User: What chemical problem does this site on the Novosphingobium nitrogen fixation/metabolism regulation signal transduction histidine kinase pose for an antibody Fv?

Target: MLPRELLHELKQPLNVIRLATDNIRVRILPLLESGEAGYLEAKLDRIERQIHRAARLWDNGGDSAEPVAPDGHKPL

Starting Fv: VH: EVQLVQSGAEVKKPGESLKISCKGSGYTFTDYAIHWVRQAPGQRLEWMGSIYIGVRVPAYNQKFKDRFVFSLDTSVSTAYLQISSLKAEDTAVYYCARQLLGAMDYWGQGTTVTVSS VL: DIQMTQSPSSVSASVGDRVTITCSASQGISHKVNWYQQKPGKAPKLLIYHADILQSGVPSRFSGSGSGTDFTLTISSLQPEDFATYYCQYQSVKSVTFGGGTKLEIK

Predicted starting complex, target first:
Amino acid sequence: MLPRELLHELKQPLNVIRLATDNIRVRILPLLESGEAGYLEAKLDRIERQIHRAARLWDNGGDSAEPVAPDGHKPL
Amino acid sequence: EVQLVQSGAEVKKPGESLKISCKGSGYTFTDYAIHWVRQAPGQRLEWMGSIYIGVRVPAYNQKFKDRFVFSLDTSVSTAYLQISSLKAEDTAVYYCARQLLGAMDYWGQGTTVTVSS
Amino acid sequence: DIQMTQSPSSVSASVGDRVTITCSASQGISHKVNWYQQKPGKAPKLLIYHADILQSGVPSRFSGSGSGTDFTLTISSLQPEDFATYYCQYQSVKSVTFGGGTKLEIK
Repeated sequence: MLPRELLHELKQPLNVIRLATDNIRVRILPLLESGEAGYLEAKLDRIERQIHRAARLWDNGGDSAEPVAPDGHKPL
Repeated sequence: EVQLVQSGAEVKKPGESLKISCKGSGYTFTDYAIHWVRQAPGQRLEWMGSIYIGVRVPAYNQKFKDRFVFSLDTSVSTAYLQISSLKAEDTAVYYCARQLLGAMDYWGQGTTVTVSS
Repeated sequence: DIQMTQSPSSVSASVGDRVTITCSASQGISHKVNWYQQKPGKAPKLLIYHADILQSGVPSRFSGSGSGTDFTLTISSLQPEDFATYYCQYQSVKSVTFGGGTKLEIK
């Protein structure tokens, strides 16, 4: 199994978390006072940013297969 | 491997109804939302709505709220789009697509619907 | 409702060219933009999601950038298989809007 295919399967838990935040936005935010709704929305936004940060590491990291320079060091 | 397989092409007359199926395989069907998107000949993609399968909550584009109904049969991992009172302007290719991380990562092959007198 | 204005509507280019397609939202939408490629008679294919994350299996010559209202898809060195129509998309839990599309043709 290639590391890339394993990383793709690990996105499933992130998607479940993202769907949970989507459901909270749809079902709960409209029931709250504006101050409470604003607080919760900010927290949901932060969660979603971390989800996408993790997805970036998996998708872009899996695609960045550029060879390391032979010695791995650069002259000063 | 992830697949979304849609039912075959339909030729209909104005006023008739149809039901398009979209069967998912190769993944946990209930862990993803399904979107319906249509494309009239030579036109842009047009979002019709979505259904969040785990909670069975549909969201419709207001344009499609009247004659278009999303439904599910999770026992066979299938989403359905029912269109009633067909009009000539409903002539299009209809796609289902699953949602991953706020995008549509896998699409069905499309179902061509032709509505003509 | 969010409108997505995509430009140009078409572009002719040669293999090896750099191609840039833009998409503007009618209001700030953070990074909630995806990009799709569609070839004639085929379903769309996801290229970029969340403005700048490359989908698995998509060649690295594709890249996305932008936030807020202005977004860009770039193909750094056009290949023969890249001639297609490209769509930007805004997506939220309640609303999805596609741009008008950009047809990329071989010169």

Model: Its helices mix acidic, basic and amide side chains with a few hydrophobic ones, so a binder must bury surface without stranding polar groups. Every structure and outcome here is computed, and no binding has been measured. H: and L: mark the binder's heavy and light chains, each numbered sequentially; unprefixed residues are the target's.

User: What about isoleucine in place of H:Val57 and phenylalanine in place of H:Leu100?

Model: The pair is predicted to be advantageous and becomes the current lead. In CDR-H2, H:Ile57 rests against Val26 and Arg27, where valine only grazes Arg27. In CDR-H3, H:Phe100 keeps leucine's Asn15 contact and adds Lys11. Greater hydrophobic reach plausibly outweighs the contacts that H:Asp31 and H:Tyr32 lose.

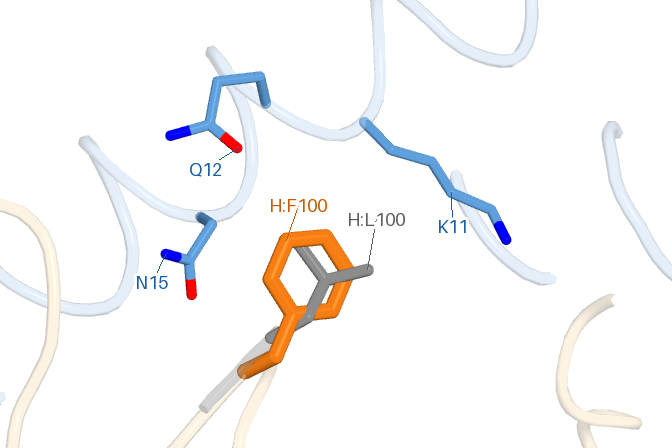
Phenylalanine (orange) in place of H:Leu100 (gray), with target Lys11, Gln12 and Asn15 (blue). Here and below, any dashes link polar atoms that lie close in one sampled model; the text goes by what most predictions agree on, which may be fewer bonds.

User: Asparagine in place of H:Val55, with phenylalanine in place of L:Asp52?

Model: This variant is predicted to bind far worse. H:Asn55 trades packing on Asn23 for a hydrogen bond, and its CDR-H2 neighbors release Val26. In CDR-L2, the ring touches Arg56 but cannot replace aspartate's salt bridge. Either loss could matter.

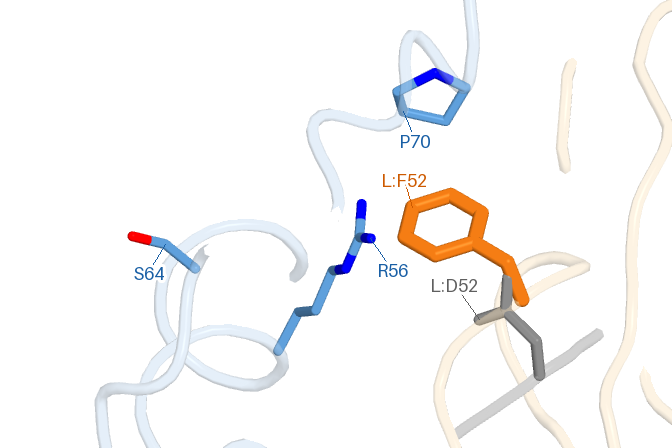
Phenylalanine in place of L:Asp52, with Arg56.

User: Methionine in place of H:Asp31 and histidine in place of H:Tyr32?

Model: These are predicted to be tolerated, with no gain, so the lead stands. Methionine finds Val16, while histidine gives up tyrosine's hydrogen bond to Gln12. The two CDR-H1 changes may offset each other.

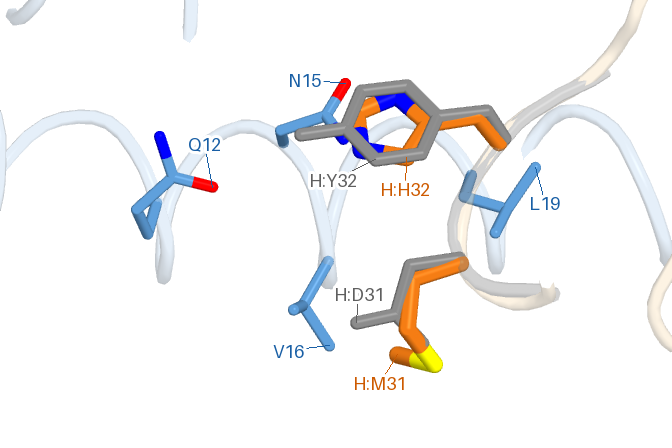
Methionine and histidine in place of H:Asp31 and H:Tyr32, with Gln12, Asn15, Val16 and Leu19.

User: Leucine in place of H:Val55 and serine in place of H:Gln99?

Model: Together they are expected to hurt. Leucine still meets Asn23, but H:Tyr52 and H:Ile57 leave Val26. In CDR-H3, glutamine's hydrogen bond to Asp22 gives way to a backbone bond to Asn15; serine is probably too short to reach the acid.

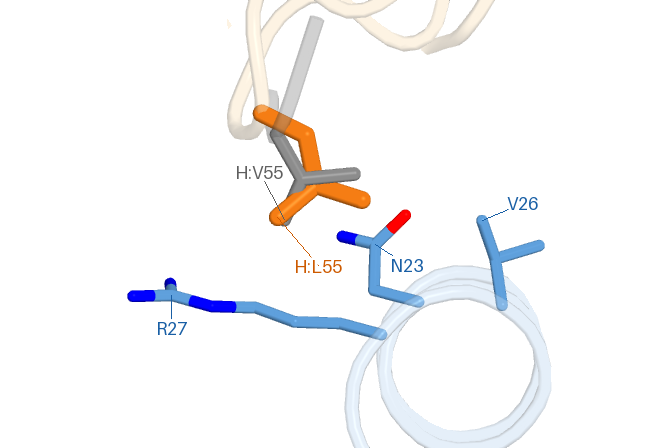
Leucine in place of H:Val55, with Asn23, Val26 and Arg27.

User: Asparagine in place of H:Gln99 and tyrosine in place of L:Ile53?

Model: The combination is predicted to be very damaging. One carbon shorter, asparagine also loses the Asp22 bond. In CDR-L2, tyrosine bonds to the His52 backbone and keeps Arg56, but surrenders isoleucine's packing on Ala55 and Asp59.

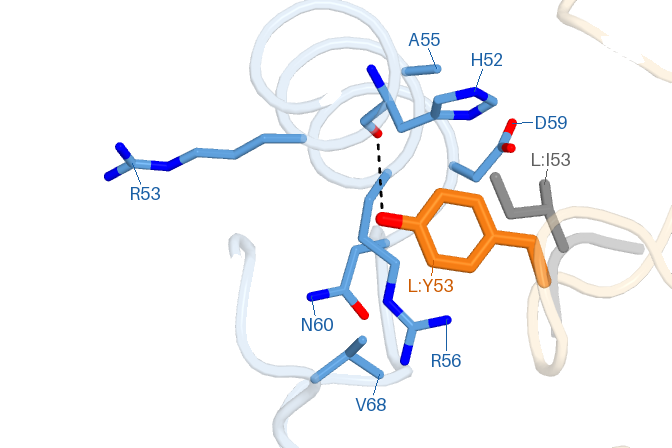
Tyrosine in place of L:Ile53, with His52, Ala55, Arg56 and Asp59.

User: Arginine in place of L:Lys32 and phenylalanine in place of L:Lys94?

Model: This pair is expected to enhance affinity and becomes the current lead. Neither lysine holds a steady contact. From CDR-L1, arginine's broad guanidinium forms salt bridges with Asp45 and Glu48, despite Arg25's like charge nearby. From CDR-L3, the ring lies against Arg25, Val26 and Pro30. Both may contribute.

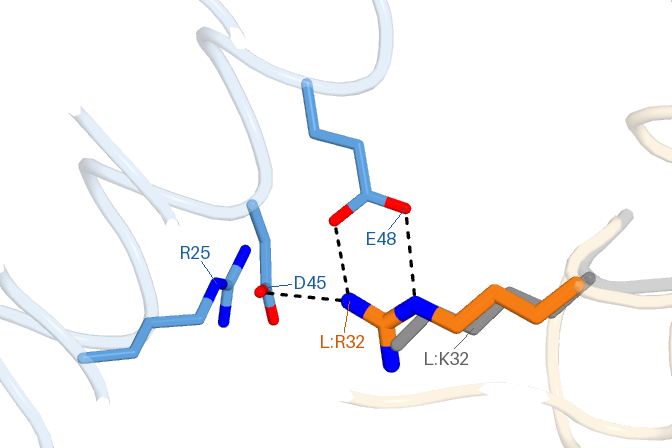
Arginine in place of L:Lys32, with Arg25, Asp45 and Glu48.

User: Proline in place of H:Leu101 and tyrosine in place of L:Leu54?

Model: They are expected to reduce affinity sharply. Proline, which has no backbone NH, touches Asn15 and Arg18 but loses leucine's Leu14 packing and backbone bond to Asn15. The Fv shifts, and H:Phe100 leaves Lys11. Position L:54 in CDR-L2 stays marginal, so proline is the likelier cause.

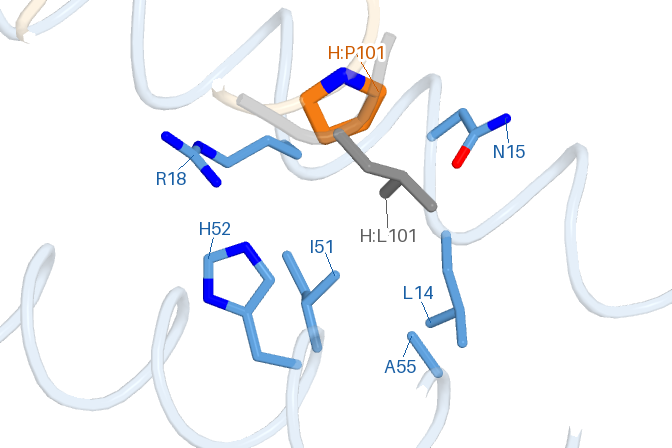
Proline in place of H:Leu101, with Leu14, Asn15 and Arg18.

User: Asparagine in place of H:Phe100 and histidine in place of H:Gly102?

Model: These are predicted to be very harmful. The ring covering Lys11, Gln12 and Asn15 goes, and histidine may crowd CDR-H3 where glycine skims Arg18. The complex cannot be placed reliably, so the new contacts are unknown.

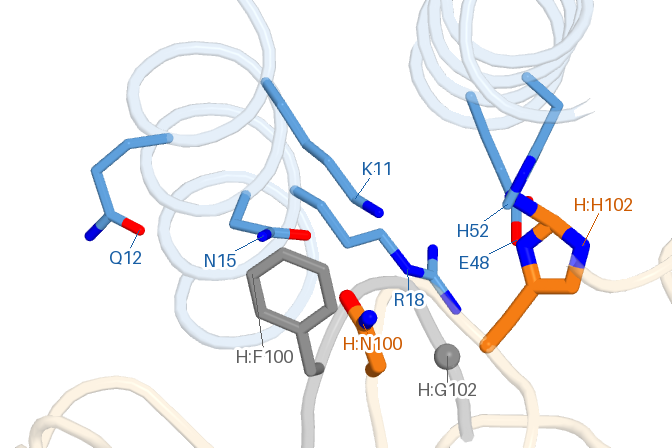
Asparagine and histidine in place of H:Phe100 and H:Gly102, with Lys11, Gln12, Asn15 and Arg18.

User: Phenylalanine in place of H:Ala33 and lysine in place of L:Arg32?

Model: Much worse binding is predicted. Lysine keeps the charge but loses both salt bridges. The CDR-H1 ring presses on Leu19, which alanine only brushes, yet H:Tyr52 leaves Asp22 and H:Val55 leaves Asn23, perhaps displaced by its bulk.

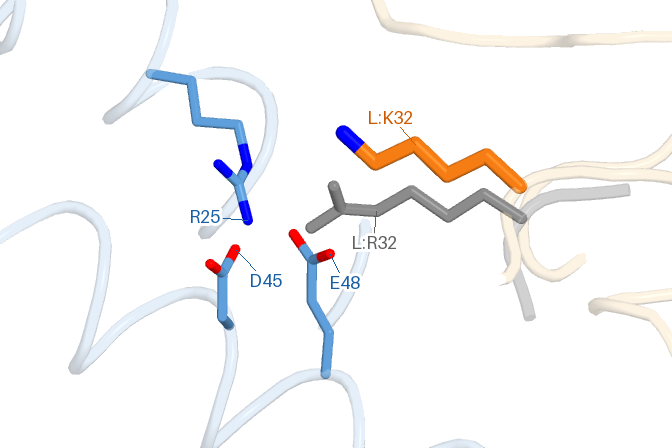
Lysine in place of L:Arg32, with Arg25, Asp45 and Glu48.

User: Tryptophan in place of H:Ile57 and arginine in place of L:Ile53?

Model: This variant is expected to hurt badly. Tryptophan retains Val26 and Arg27, but the Fv sits differently. Arginine pairs with Asp59 while losing His52 and Ala55 and approaching positively charged Arg56.

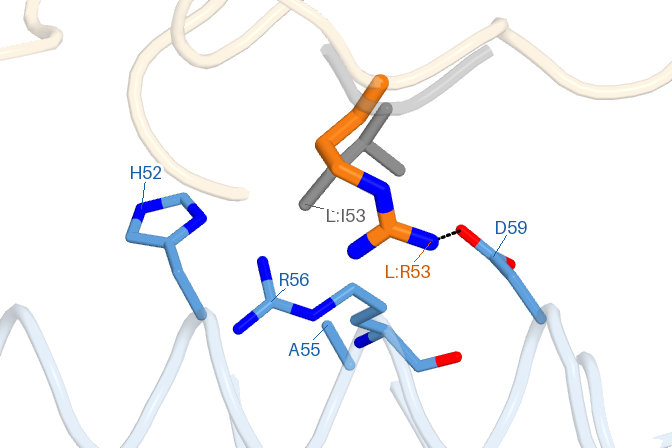
Arginine in place of L:Ile53, with His52, Ala55, Arg56 and Asp59.

User: And arginine in place of L:Ile53 with glycine in place of H:Asp31?

Model: That pairing is predicted to be harmless but no better, and the lead stays. Glycine, like aspartate, hardly meets Asn15 or Leu19. Arginine again bridges to Asp59 beside Arg56, which points to tryptophan's bulk as the previous variant's likelier problem.

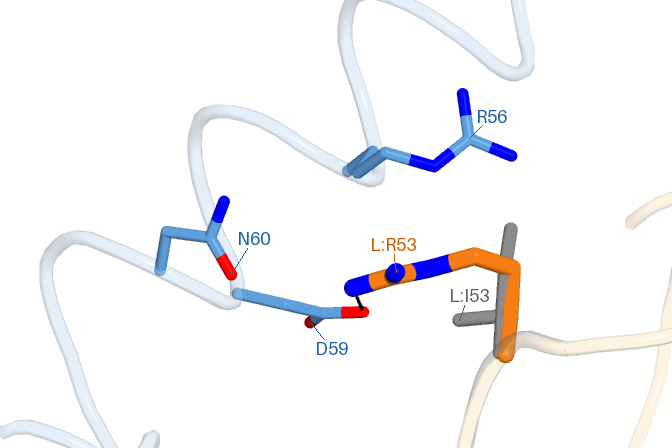
Arginine in place of L:Ile53, with Arg56, Asp59 and Asn60, the old binder overlaid on the new pose.

User: Valine in place of H:Phe100 and leucine in place of L:Val93?

Model: The pair is predicted to be severely damaging. It removes the CDR-H3 ring and enlarges a CDR-L3 side chain that sits against Asp22 and Arg25. No dependable arrangement emerges, so contacts cannot explain the result.

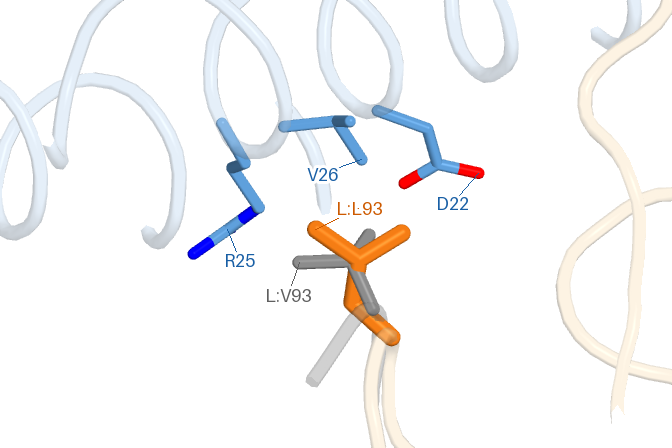
Leucine in place of L:Val93, with Asp22, Arg25 and Val26.

User: Tyrosine in place of H:Ala103 and histidine in place of L:Phe94?

Model: This one is predicted to bind worse. Tyrosine, at a previously uninvolved CDR-H3 position, just grazes Lys11. Histidine loses Val26 and Pro30 and scarcely reaches Arg25, suggesting that this patch prefers a larger, less polar ring.

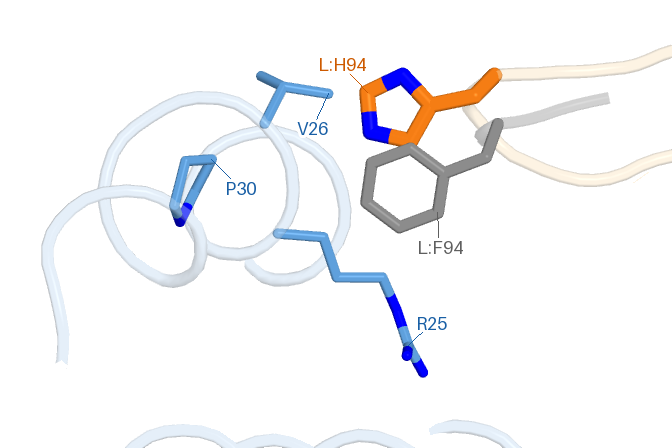
Histidine in place of L:Phe94, with Arg25, Val26 and Pro30.

User: Serine in place of H:Gly54 and phenylalanine in place of L:His31?

Model: These are expected to help, and the variant becomes the current lead. Serine gives CDR-H2 a new hydrogen bond to Asn23. In CDR-L1, histidine only skims Arg56, whereas phenylalanine nestles against Glu48, Arg49 and His52, although L:Ile53 lets go of His52. Even charged side chains offer carbon surface to a ring.

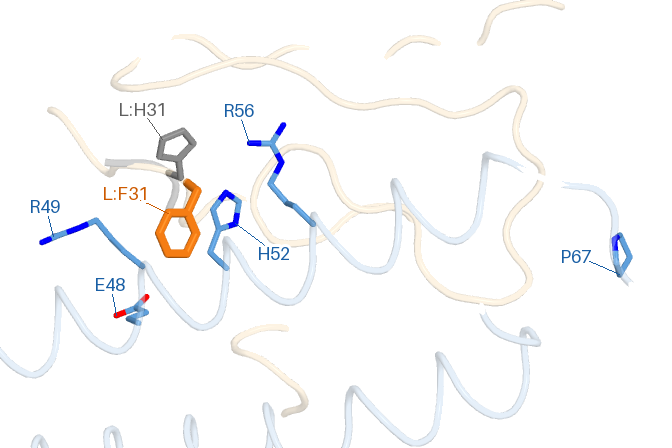
Phenylalanine in place of L:His31, with Glu48, Arg49, His52 and Arg56.

User: Tyrosine in place of H:Phe100 and aspartate in place of L:Arg32?

Model: A large reduction in affinity is expected. Tyrosine keeps Lys11 and Asn15 but loses Gln12. Aspartate abolishes both salt bridges, and neighboring L:Phe31 loses its packing. Repulsion from Asp45 and Glu48 is plausible, though tyrosine may share the blame.

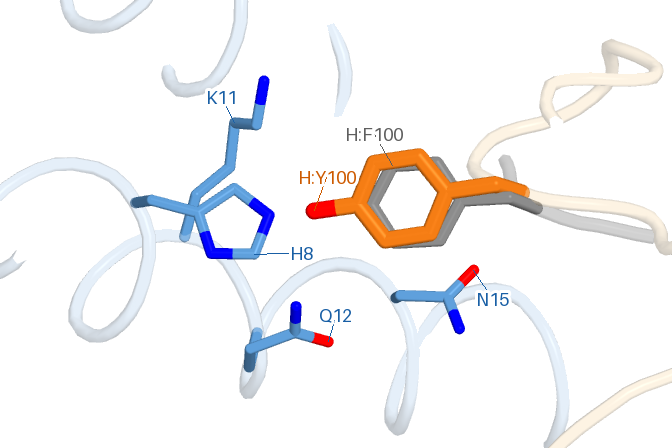
Tyrosine in place of H:Phe100, with Lys11, Gln12 and Asn15.

User: Leucine in place of H:Tyr32 and aspartate in place of H:Tyr52?

Model: The variant is predicted to be highly harmful. Leucine forfeits the Gln12 bond and Leu19 packing. Aspartate puts an acid where a ring covered Asp22 and Val26, and holds neither. The Fv moves, and other CDR-H2 contacts with Asn23 and Val26 disappear.

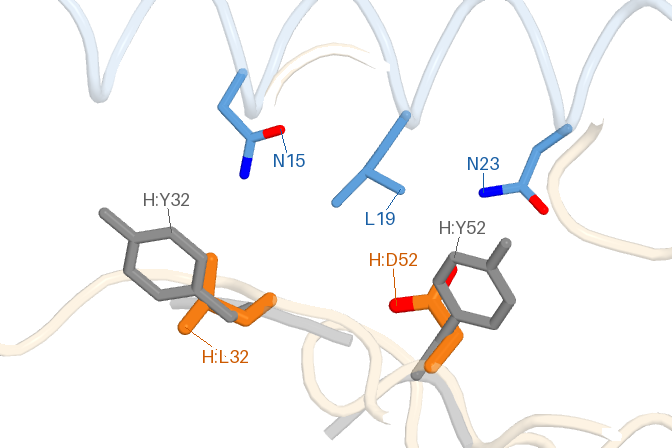
Leucine and aspartate in place of H:Tyr32 and H:Tyr52, with Asn15, Leu19 and Asn23, the old binder overlaid on the new pose.

User: Aspartate in place of H:Ala59 and valine in place of L:Ile53?

Model: They are predicted to be damaging. In CDR-H2, aspartate loses alanine's faint touch on Val26. Valine keeps Arg56 but exchanges Ala55 for Asp59, and L:His50 loses its hydrogen bond to His52. Neither replacement can be singled out.

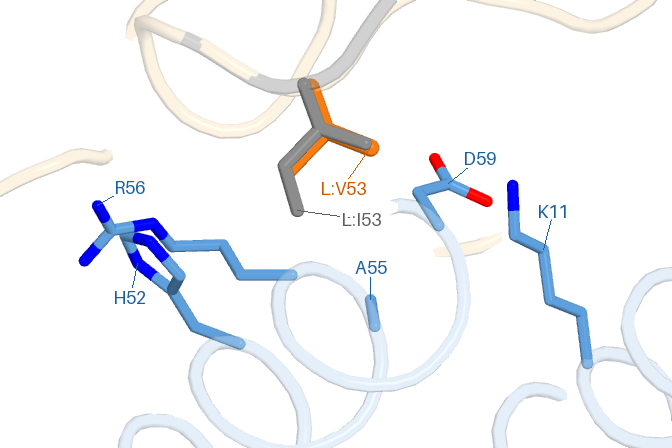
Valine in place of L:Ile53, with His52, Ala55, Arg56 and Asp59.

User: Which design is best overall?

Model: The one carrying H:Ser54, H:Ile57, H:Phe100, L:Phe31, L:Arg32 and L:Phe94. It is predicted to bind far better than the start, with a confidently modelled interface.

Its sequence: VH: EVQLVQSGAEVKKPGESLKISCKGSGYTFTDYAIHWVRQAPGQRLEWMGSIYISVRIPAYNQKFKDRFVFSLDTSVSTAYLQISSLKAEDTAVYYCARQFLGAMDYWGQGTTVTVSS VL: DIQMTQSPSSVSASVGDRVTITCSASQGISFRVNWYQQKPGKAPKLLIYHADILQSGVPSRFSGSGSGTDFTLTISSLQPEDFATYYCQYQSVFSVTFGGGTKLEIK

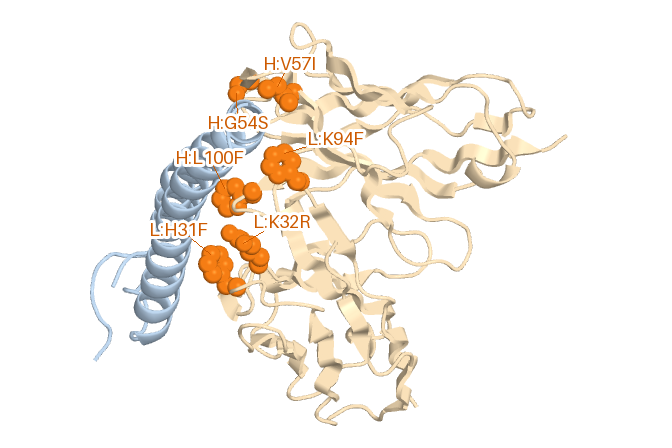
The final complex, target pale blue and binder pale orange, with changed side chains as orange spheres.

User: What does this target want from a binder?

Model: The predictions favor hydrophobic cover anchored by well-placed polar groups, though paired replacements leave individual credit uncertain. Phenylalanine suits H:100 over Lys11, Gln12 and Asn15, L:94 over Val26 and Pro30, and L:31 over Glu48, Arg49 and His52. H:Tyr52 and H:Ile57 cover Val26, and H:Leu101 holds Leu14 and Asn15.

Among polar partners, they favor arginine at L:32 for Asp45 and Glu48, aspartate at L:52 for Arg56, glutamine at H:99 for Asp22, and serine at H:54 for Asn23. H:31 accepts variety.

They argue against shortening H:Gln99, replacing H:Phe100, proline at H:101, acids at L:32 or H:52, and bulky rings at H:33 or H:57.